The binder covers a largely helical surface of the SirA-like protein from Ferrimonas balearica, where nonpolar side chains lie among charged ones and next to a short loop.

Target sequence: MQAPLQILDLRQQRCPMAMVETKLAIRARAPGQVLRVLLSDPGSRRDVPRWLDKVGIPYQVLEDEAWLTLQLTDPHT

Starting minibinder, 83 residues: SVGAREVRREVREAVRLVRRMYREWMRSGGDEDLERRLLRVILRAYNFFSRVYRESKSRLVRRIARRGMRILIRYIIRIFFMD

Co-folded model of the target and the binder:
Amino acid sequence: MQAPLQILDLRQQRCPMAMVETKLAIRARAPGQVLRVLLSDPGSRRDVPRWLDKVGIPYQVLEDEAWLTLQLTDPHT
Amino acid sequence: SVGAREVRREVREAVRLVRRMYREWMRSGGDEDLERRLLRVILRAYNFFSRVYRESKSRLVRRIARRGMRILIRYIIRIFFMD
Repeated sequence: MQAPLQILDLRQQRCPMAMVETKLAIRARAPGQVLRVLLSDPGSRRDVPRWLDKVGIPYQVLEDEAWLTLQLTDPHT
Repeated sequence: SVGAREVRREVREAVRLVRRMYREWMRSGGDEDLERRLLRVILRAYNFFSRVYRESKSRLVRRIARRGMRILIRYIIRIFFMD
């Protein structure tokens, strides 16, 4: 069962503030909540995924064109 | 628009608050609630200086706002890397 989708639109945000907002949203996420993060700034598009990889938080790339869309789903753990 | 003296005051006040909260967070061993509060204060201050930077026609005001933003970025790097 999938919890409500939360969209975090950070297309107007730059790095490292985009990382700050992403981390805060991840920590506030309800169990099972799907988080979708939108990034436009070139630095954010590079650094947010790198940070997620570094700390071991799984995500999917849903779109990587005009902007980057990342989805963080509950891995059922 | 916002003048240089006012922006300097806002930078000083924001940095003083962030430094105090950063020290408290460090002293706590990285308490999650303190970290969250600290990051929110940083985010709020950064967004304010970013807006000043975008909207001001004064080179001096923009320079002061950018310095405030750069100081806040240093704190974020410390928090994320914990070194």

Binder helices 2 and 3 lie across the target's nonpolar Pro16, Met17, Met19, Val20, Leu24 and Trp51, while glutamates on helix 2 pair with target Lys23 and Arg27. All structures and binding effects described here are computed, not measured. Each trial modifies the best design so far, the incumbent, and is compared with it.

Trial 1 makes p.Asn47Ser in helix 2, and predicted affinity is essentially unchanged. The asparagine only grazes target Gln13 and the shorter serine makes no lasting contact, so there appears to be little to lose.

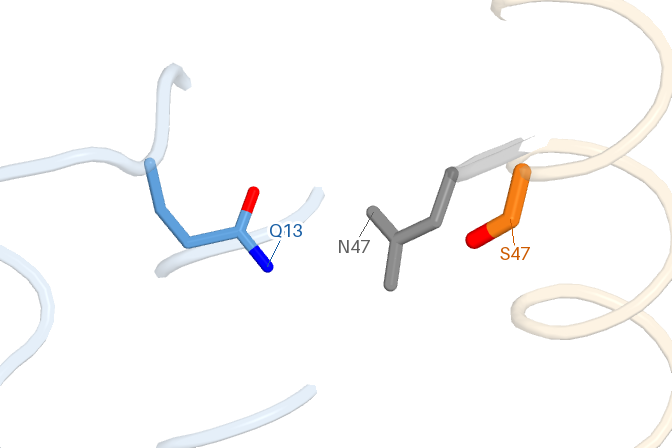
Binder p.Asn47Ser near target Gln13, with the old side chain gray, the new one orange and target residues blue. In every panel, a dashed line is a polar contact in that particular model; the text goes by what most predictions agree on, which may be fewer bonds.

In trial 2, p.Tyr46Met in helix 2 leaves predicted binding about the same. Both side chains rest against target Met17, suggesting that this contact does not require an aromatic ring.

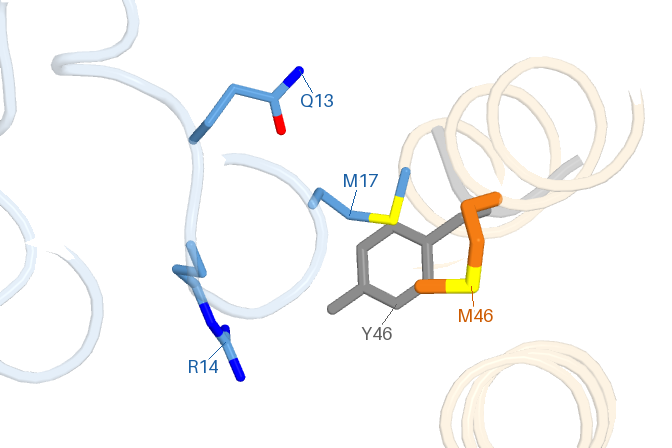
Binder p.Tyr46Met with target Gln13, Arg14 and Met17.

Trial 3, p.Phe80Met in helix 3, has little effect on predicted affinity. Phenylalanine contacts target Met19, Val20, Lys23 and Trp51, and methionine keeps all but Val20. Elsewhere, binder Glu32 gains a backbone hydrogen bond to target Arg27. A flexible nonpolar chain seems an adequate replacement for the ring.

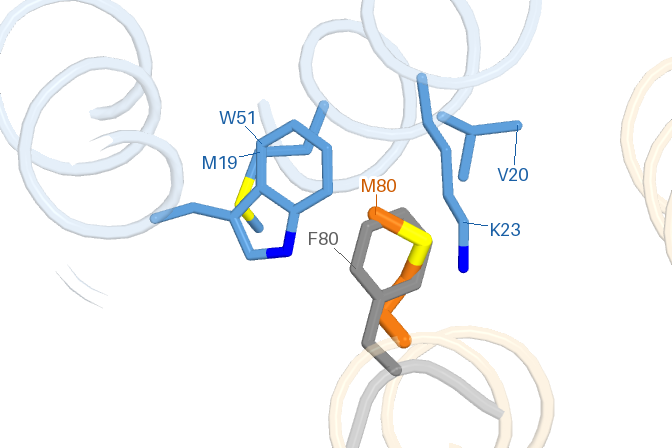
Binder p.Phe80Met with target Met19, Val20, Lys23 and Trp51.

With p.Leu43Val in trial 4, the modelled interface holds steady. This helix 2 position keeps target Met17 and exchanges Glu21 for Val20, while binder Ile76 loses touch with Met17. The smaller side chain redistributes the packing without evident benefit.

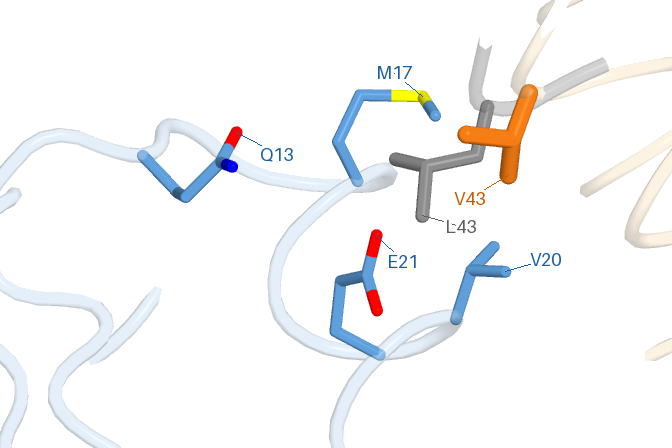
Binder p.Leu43Val with target Gln13, Met17, Val20 and Glu21.

Trial 5 combines p.Glu32Gln, p.Leu39Met and p.Ile76Phe, and predicted binding is far weaker. In the incumbent, Glu32 forms a salt bridge with target Arg27, Leu39 covers target Val20 and Leu24, and Ile76 meets target Pro16, Met17 and Val20. The variant cannot be placed reliably. Lost charge pairing and crowding are both plausible, but no single substitution can be blamed.

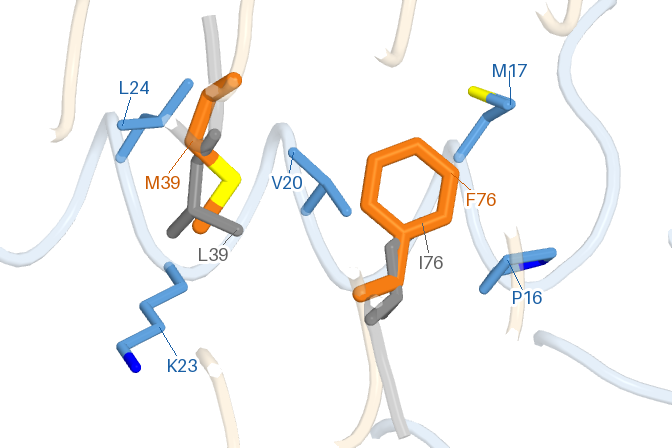
Binder p.Ile76Phe and p.Leu39Met with target Pro16, Met17, Val20, Lys23 and Leu24.

Trial 6 introduces p.Tyr46Lys, and predicted affinity decreases. The variant's position on the target is uncertain, so its contacts are unknown. Since methionine is tolerated here, the likely difficulty is a positive charge beside nonpolar target Met17, more than the loss of the ring.

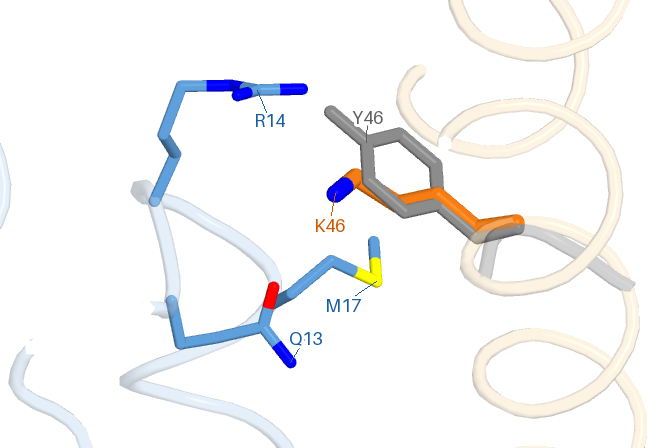
Binder p.Tyr46Lys, superimposed on the incumbent's pose, with target Gln13, Arg14 and Met17.

In trial 7, p.Ile73Val in helix 3 leaves predicted binding much as it was. Valine is one carbon smaller but still reaches target Pro16, so the extra bulk appears dispensable.

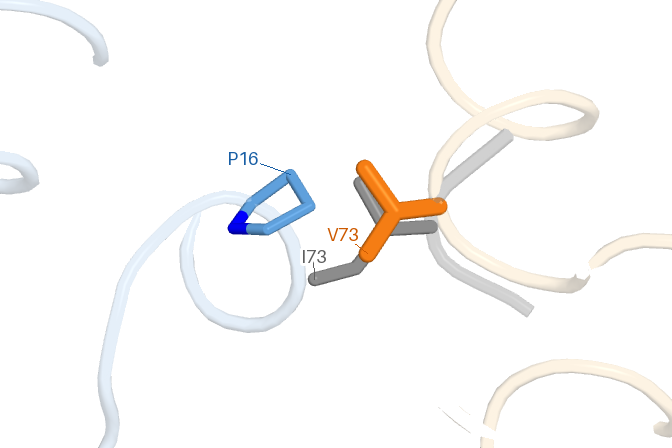
Binder p.Ile73Val beside target Pro16.

Trial 8 tests p.Phe80Leu, and predicted affinity stays level. Leucine retains target Met19 and Lys23 but gives up Val20 and Trp51. As with methionine, partial nonpolar coverage of this patch seems sufficient.

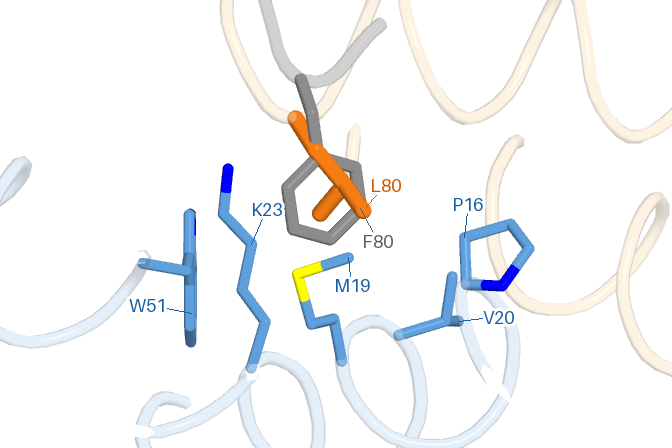
Binder p.Phe80Leu with target Pro16, Met19, Val20, Lys23 and Trp51.

Trial 9 joins p.Gly3Asp, p.Ser50Arg and p.Phe80Leu, with no appreciable change in predicted binding. Position 3, in helix 1, has no persistent target contact in either form. Arg50 on binder helix 2 adds a hydrogen bond to target Gln13 that serine lacks, while Leu80 touches only target Met19. These effects may offset one another, or each may be small.

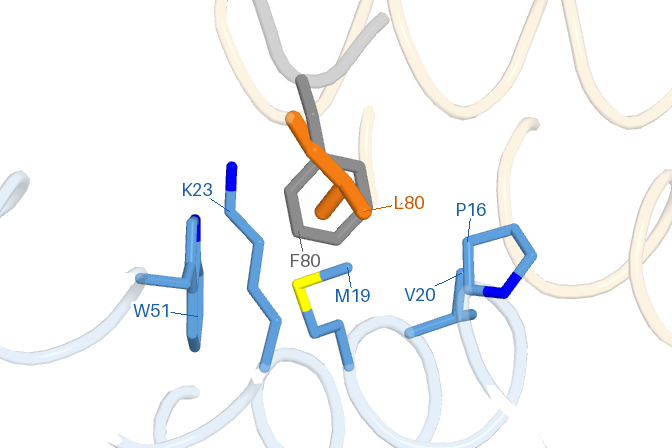
Binder p.Phe80Leu in trial 9, with target Pro16, Met19, Val20, Lys23 and Trp51.

Trial 10 brings together p.Glu35Gln, p.Leu43Pro and p.Phe80Asp, and the modelled interface deteriorates sharply. No dependable bound arrangement emerges. Glutamine cannot keep the salt bridges from Glu35 to target Lys23 and Arg27, proline may distort helix 2 beside target Met17, and aspartate brings charge to a largely nonpolar patch. Their contributions cannot be separated here.

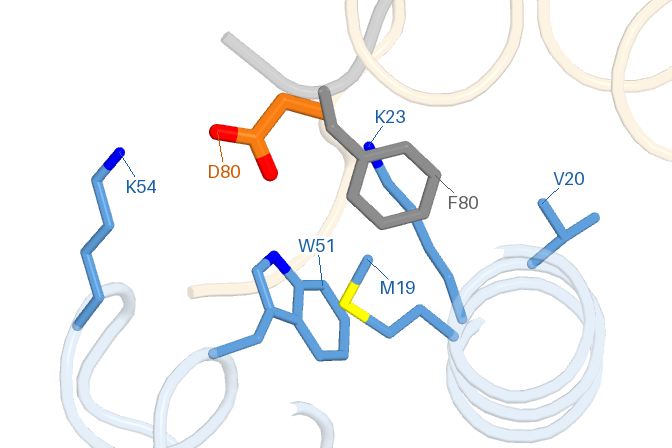
Binder p.Phe80Asp, superimposed on the incumbent's pose, with target Met19, Val20, Lys23, Trp51 and Lys54.

In trial 11, p.Leu39Arg in helix 2 is predicted to impair binding severely. Leucine lies against target Val20 and Leu24, whereas the variant has no trustworthy placement. Arginine probably suits neither these nonpolar partners nor the positive target residues Lys23 and Arg27 nearby.

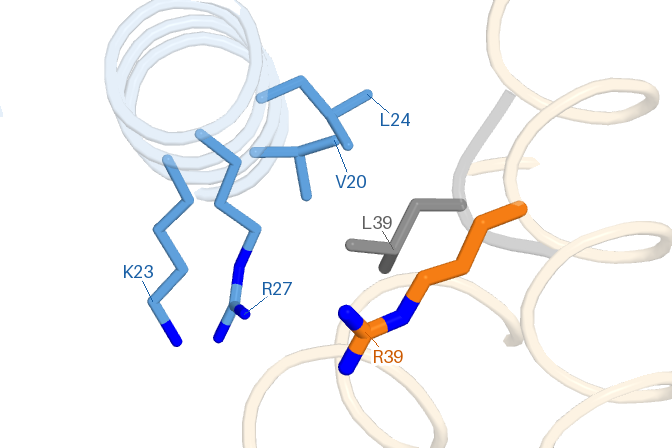
Binder p.Leu39Arg with target Val20, Lys23, Leu24 and Arg27.

Trial 12 makes p.Leu39Pro, and predicted affinity decreases greatly, again without a well-defined complex. Proline lacks both leucine's reach toward target Val20 and Leu24 and the amide hydrogen that a helix uses, so packing and backbone geometry may both suffer. The starting design remains the incumbent.

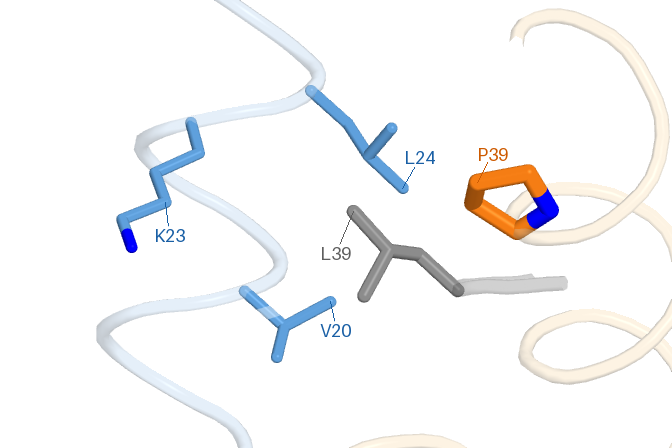
Binder p.Leu39Pro with target Val20, Lys23 and Leu24.

Trial 13 introduces p.Arg36Asp in helix 2, and predicted affinity increases. Arginine leans on target Leu24, whereas aspartate forms a salt bridge with target Arg27. Replacing a like charge with an opposite one near this basic edge probably explains the gain. The variant becomes the incumbent.

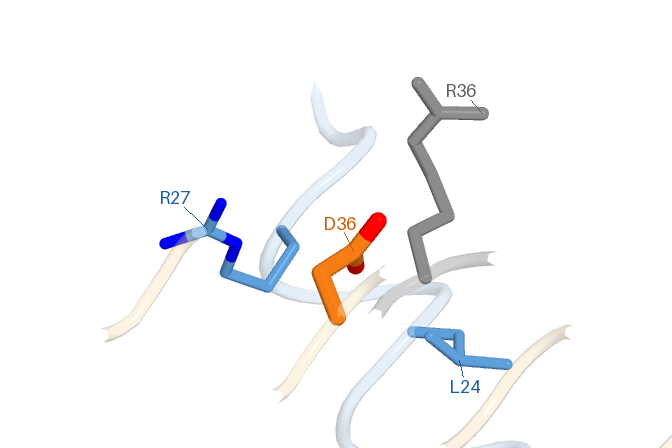
Binder p.Arg36Asp with target Leu24 and Arg27.

With p.Ile77Tyr in trial 14, predicted binding is stronger. Isoleucine at this helix 3 position makes no sustained target contact. Tyrosine lies against target Pro16 and Met19 and hydrogen bonds to Asp47, a setting that appears to suit a nonpolar ring with a polar tip. Binder Phe81 also gains target Trp51, and binder Glu32 a backbone hydrogen bond to target Arg27. Tyr77 is carried forward with Asp36.

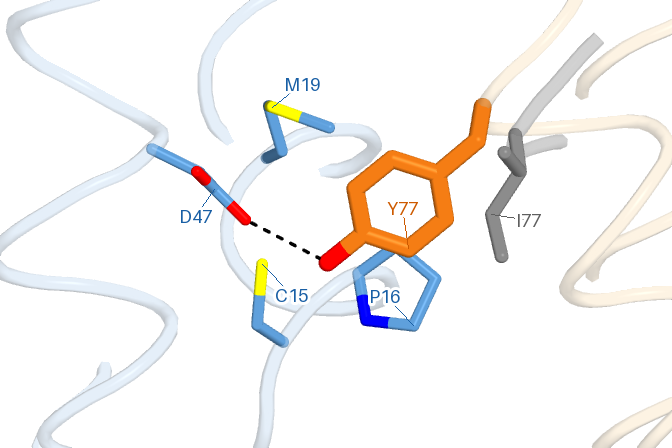
Binder p.Ile77Tyr with target Cys15, Pro16, Met19 and Asp47.

Trial 15, p.Tyr46Phe, leaves predicted affinity about the same. Either ring contacts target Met17, which suggests that the hydroxyl contributes little. The incumbent keeps its tyrosine.

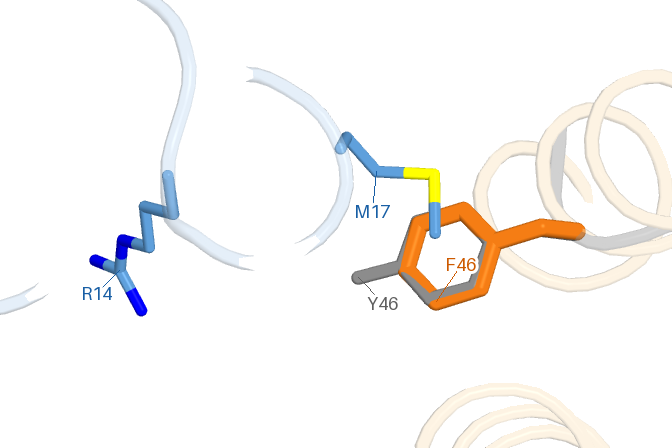
Binder p.Tyr46Phe with target Arg14 and Met17.

Trial 16 combines p.Ile73Met, p.Ile76Lys and p.Phe81Gln in helix 3, and predicted binding is weaker. Met73 keeps target Pro16. Lys76 hydrogen bonds to the Pro16 backbone but brings a charge alongside target Met17 and Val20. Gln81 merely brushes target Lys54, whereas phenylalanine spans target Met19, Arg50, Trp51 and Lys54. Binder Tyr77 also loses Pro16.

New contacts do form, from binder Glu35, Asp36 and Ile42 to target Arg27, Leu24 and Met17 respectively. Poorer nonpolar coverage plausibly outweighs them, although no substitution is tested alone. The variant is set aside.

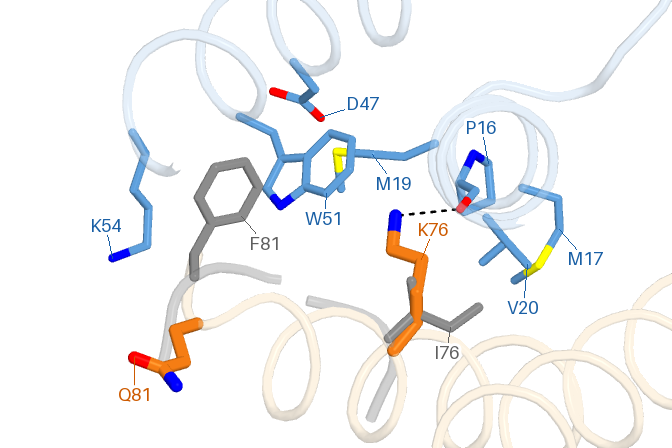
Binder p.Ile76Lys and p.Phe81Gln with target Pro16, Met17, Met19, Val20, Asp47, Trp51 and Lys54.

Trial 17 combines p.Tyr46Phe, p.Ile73Ser and p.Ile76Val, and the modelled interface improves. Phe46 touches target Arg14 as well as Met17, Ser73 keeps Pro16, and Val76 keeps Pro16, Met17 and Val20. Binder Glu35 gains a salt bridge to target Arg27, while Asp36 and Ile42 reach target Leu24 and Met17 respectively.

Smaller side chains may let the helices settle more snugly, but these same neighboring contacts appear in trial 16, so they cannot by themselves explain the result. Since p.Tyr46Phe alone is neutral and the other substitutions are not isolated, credit belongs to the set. All three enter the incumbent.

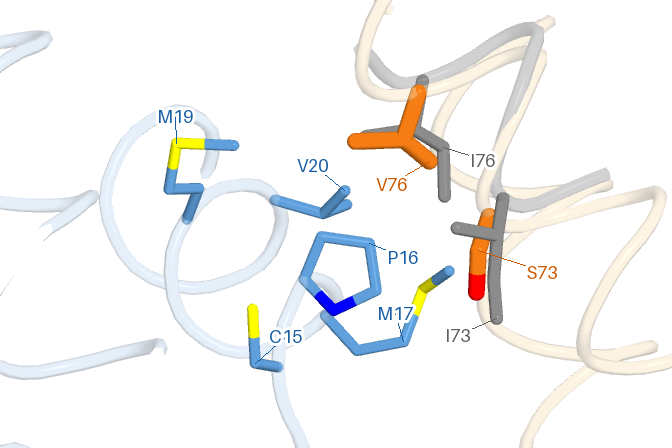
Binder p.Ile76Val and p.Ile73Ser with target Cys15, Pro16, Met17, Met19 and Val20.

In trial 18, p.Glu35Gln in helix 2 makes little difference to predicted binding. Salt bridges to target Lys23 and Arg27 give way to a hydrogen bond with Lys23. Binder Asp33 now pairs with Arg27, which may compensate. Glu35 is retained.

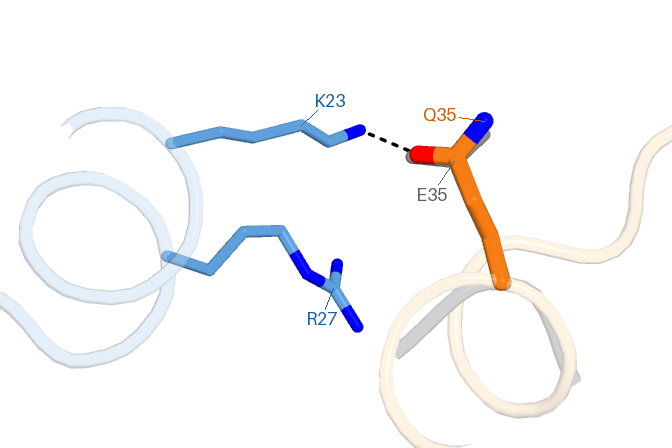
Binder p.Glu35Gln with target Lys23 and Arg27.

Trial 19 makes p.Ile42Leu in helix 2, and predicted affinity is effectively unchanged. Leucine only skims target Met17, which isoleucine contacts more fully. Binder Leu39 gains target Leu24 while binder Leu43 loses Val20, apparently an even exchange, and the incumbent stands.

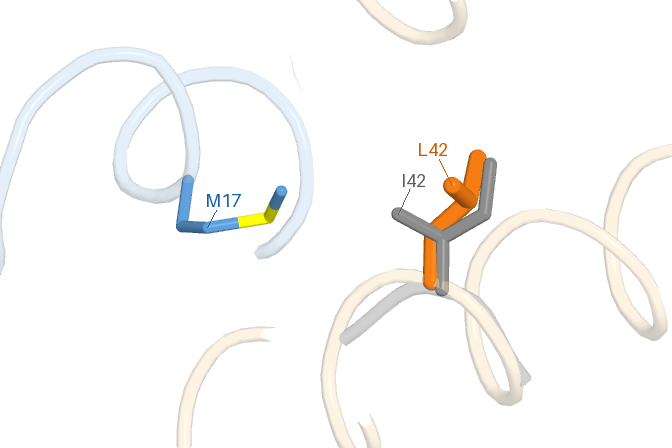
Binder p.Ile42Leu beside target Met17.

The best design overall is that of trial 17, carrying p.Arg36Asp, p.Tyr46Phe, p.Ile73Ser, p.Ile76Val and p.Ile77Tyr. Its predicted binding is far stronger than that of the starting design, and its interface is modelled with confidence.

Final sequence: SVGAREVRREVREAVRLVRRMYREWMRSGGDEDLEDRLLRVILRAFNFFSRVYRESKSRLVRRIARRGMRILSRYVYRIFFMD

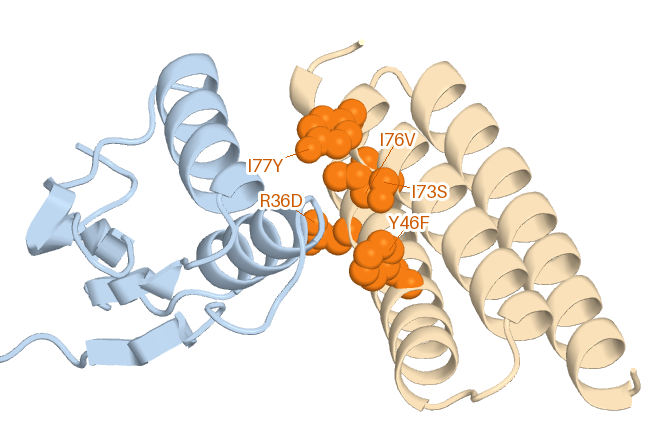
The final complex, with the target pale blue, the binder pale orange and side chains that differ from the start as orange spheres.

Against this target, the predictions favor a nonpolar center, with binder Leu39, Ile42, Leu43, Phe46 and Val76 covering target Pro16, Met17 and Val20. Binder position 46 accepts tyrosine, phenylalanine or methionine, position 43 tolerates valine, and positions 73 and 76 can be small, at least in combination. Binder Phe80 and Phe81 extend the coverage to target Met19 and Trp51, with methionine or leucine also acceptable at 80.

At the margins, the predictions favor tyrosine at binder position 77, reaching target Asp47, and acidic residues at 32, 35 and 36 facing target Lys23 and Arg27, although glutamine serves at 35. They argue against arginine or proline at 39 and lysine at 46. On the weaker evidence of combined substitutions, they also discourage proline at 43, a bulky ring at 76, charge at 76 or 80, and loss of the ring at 81.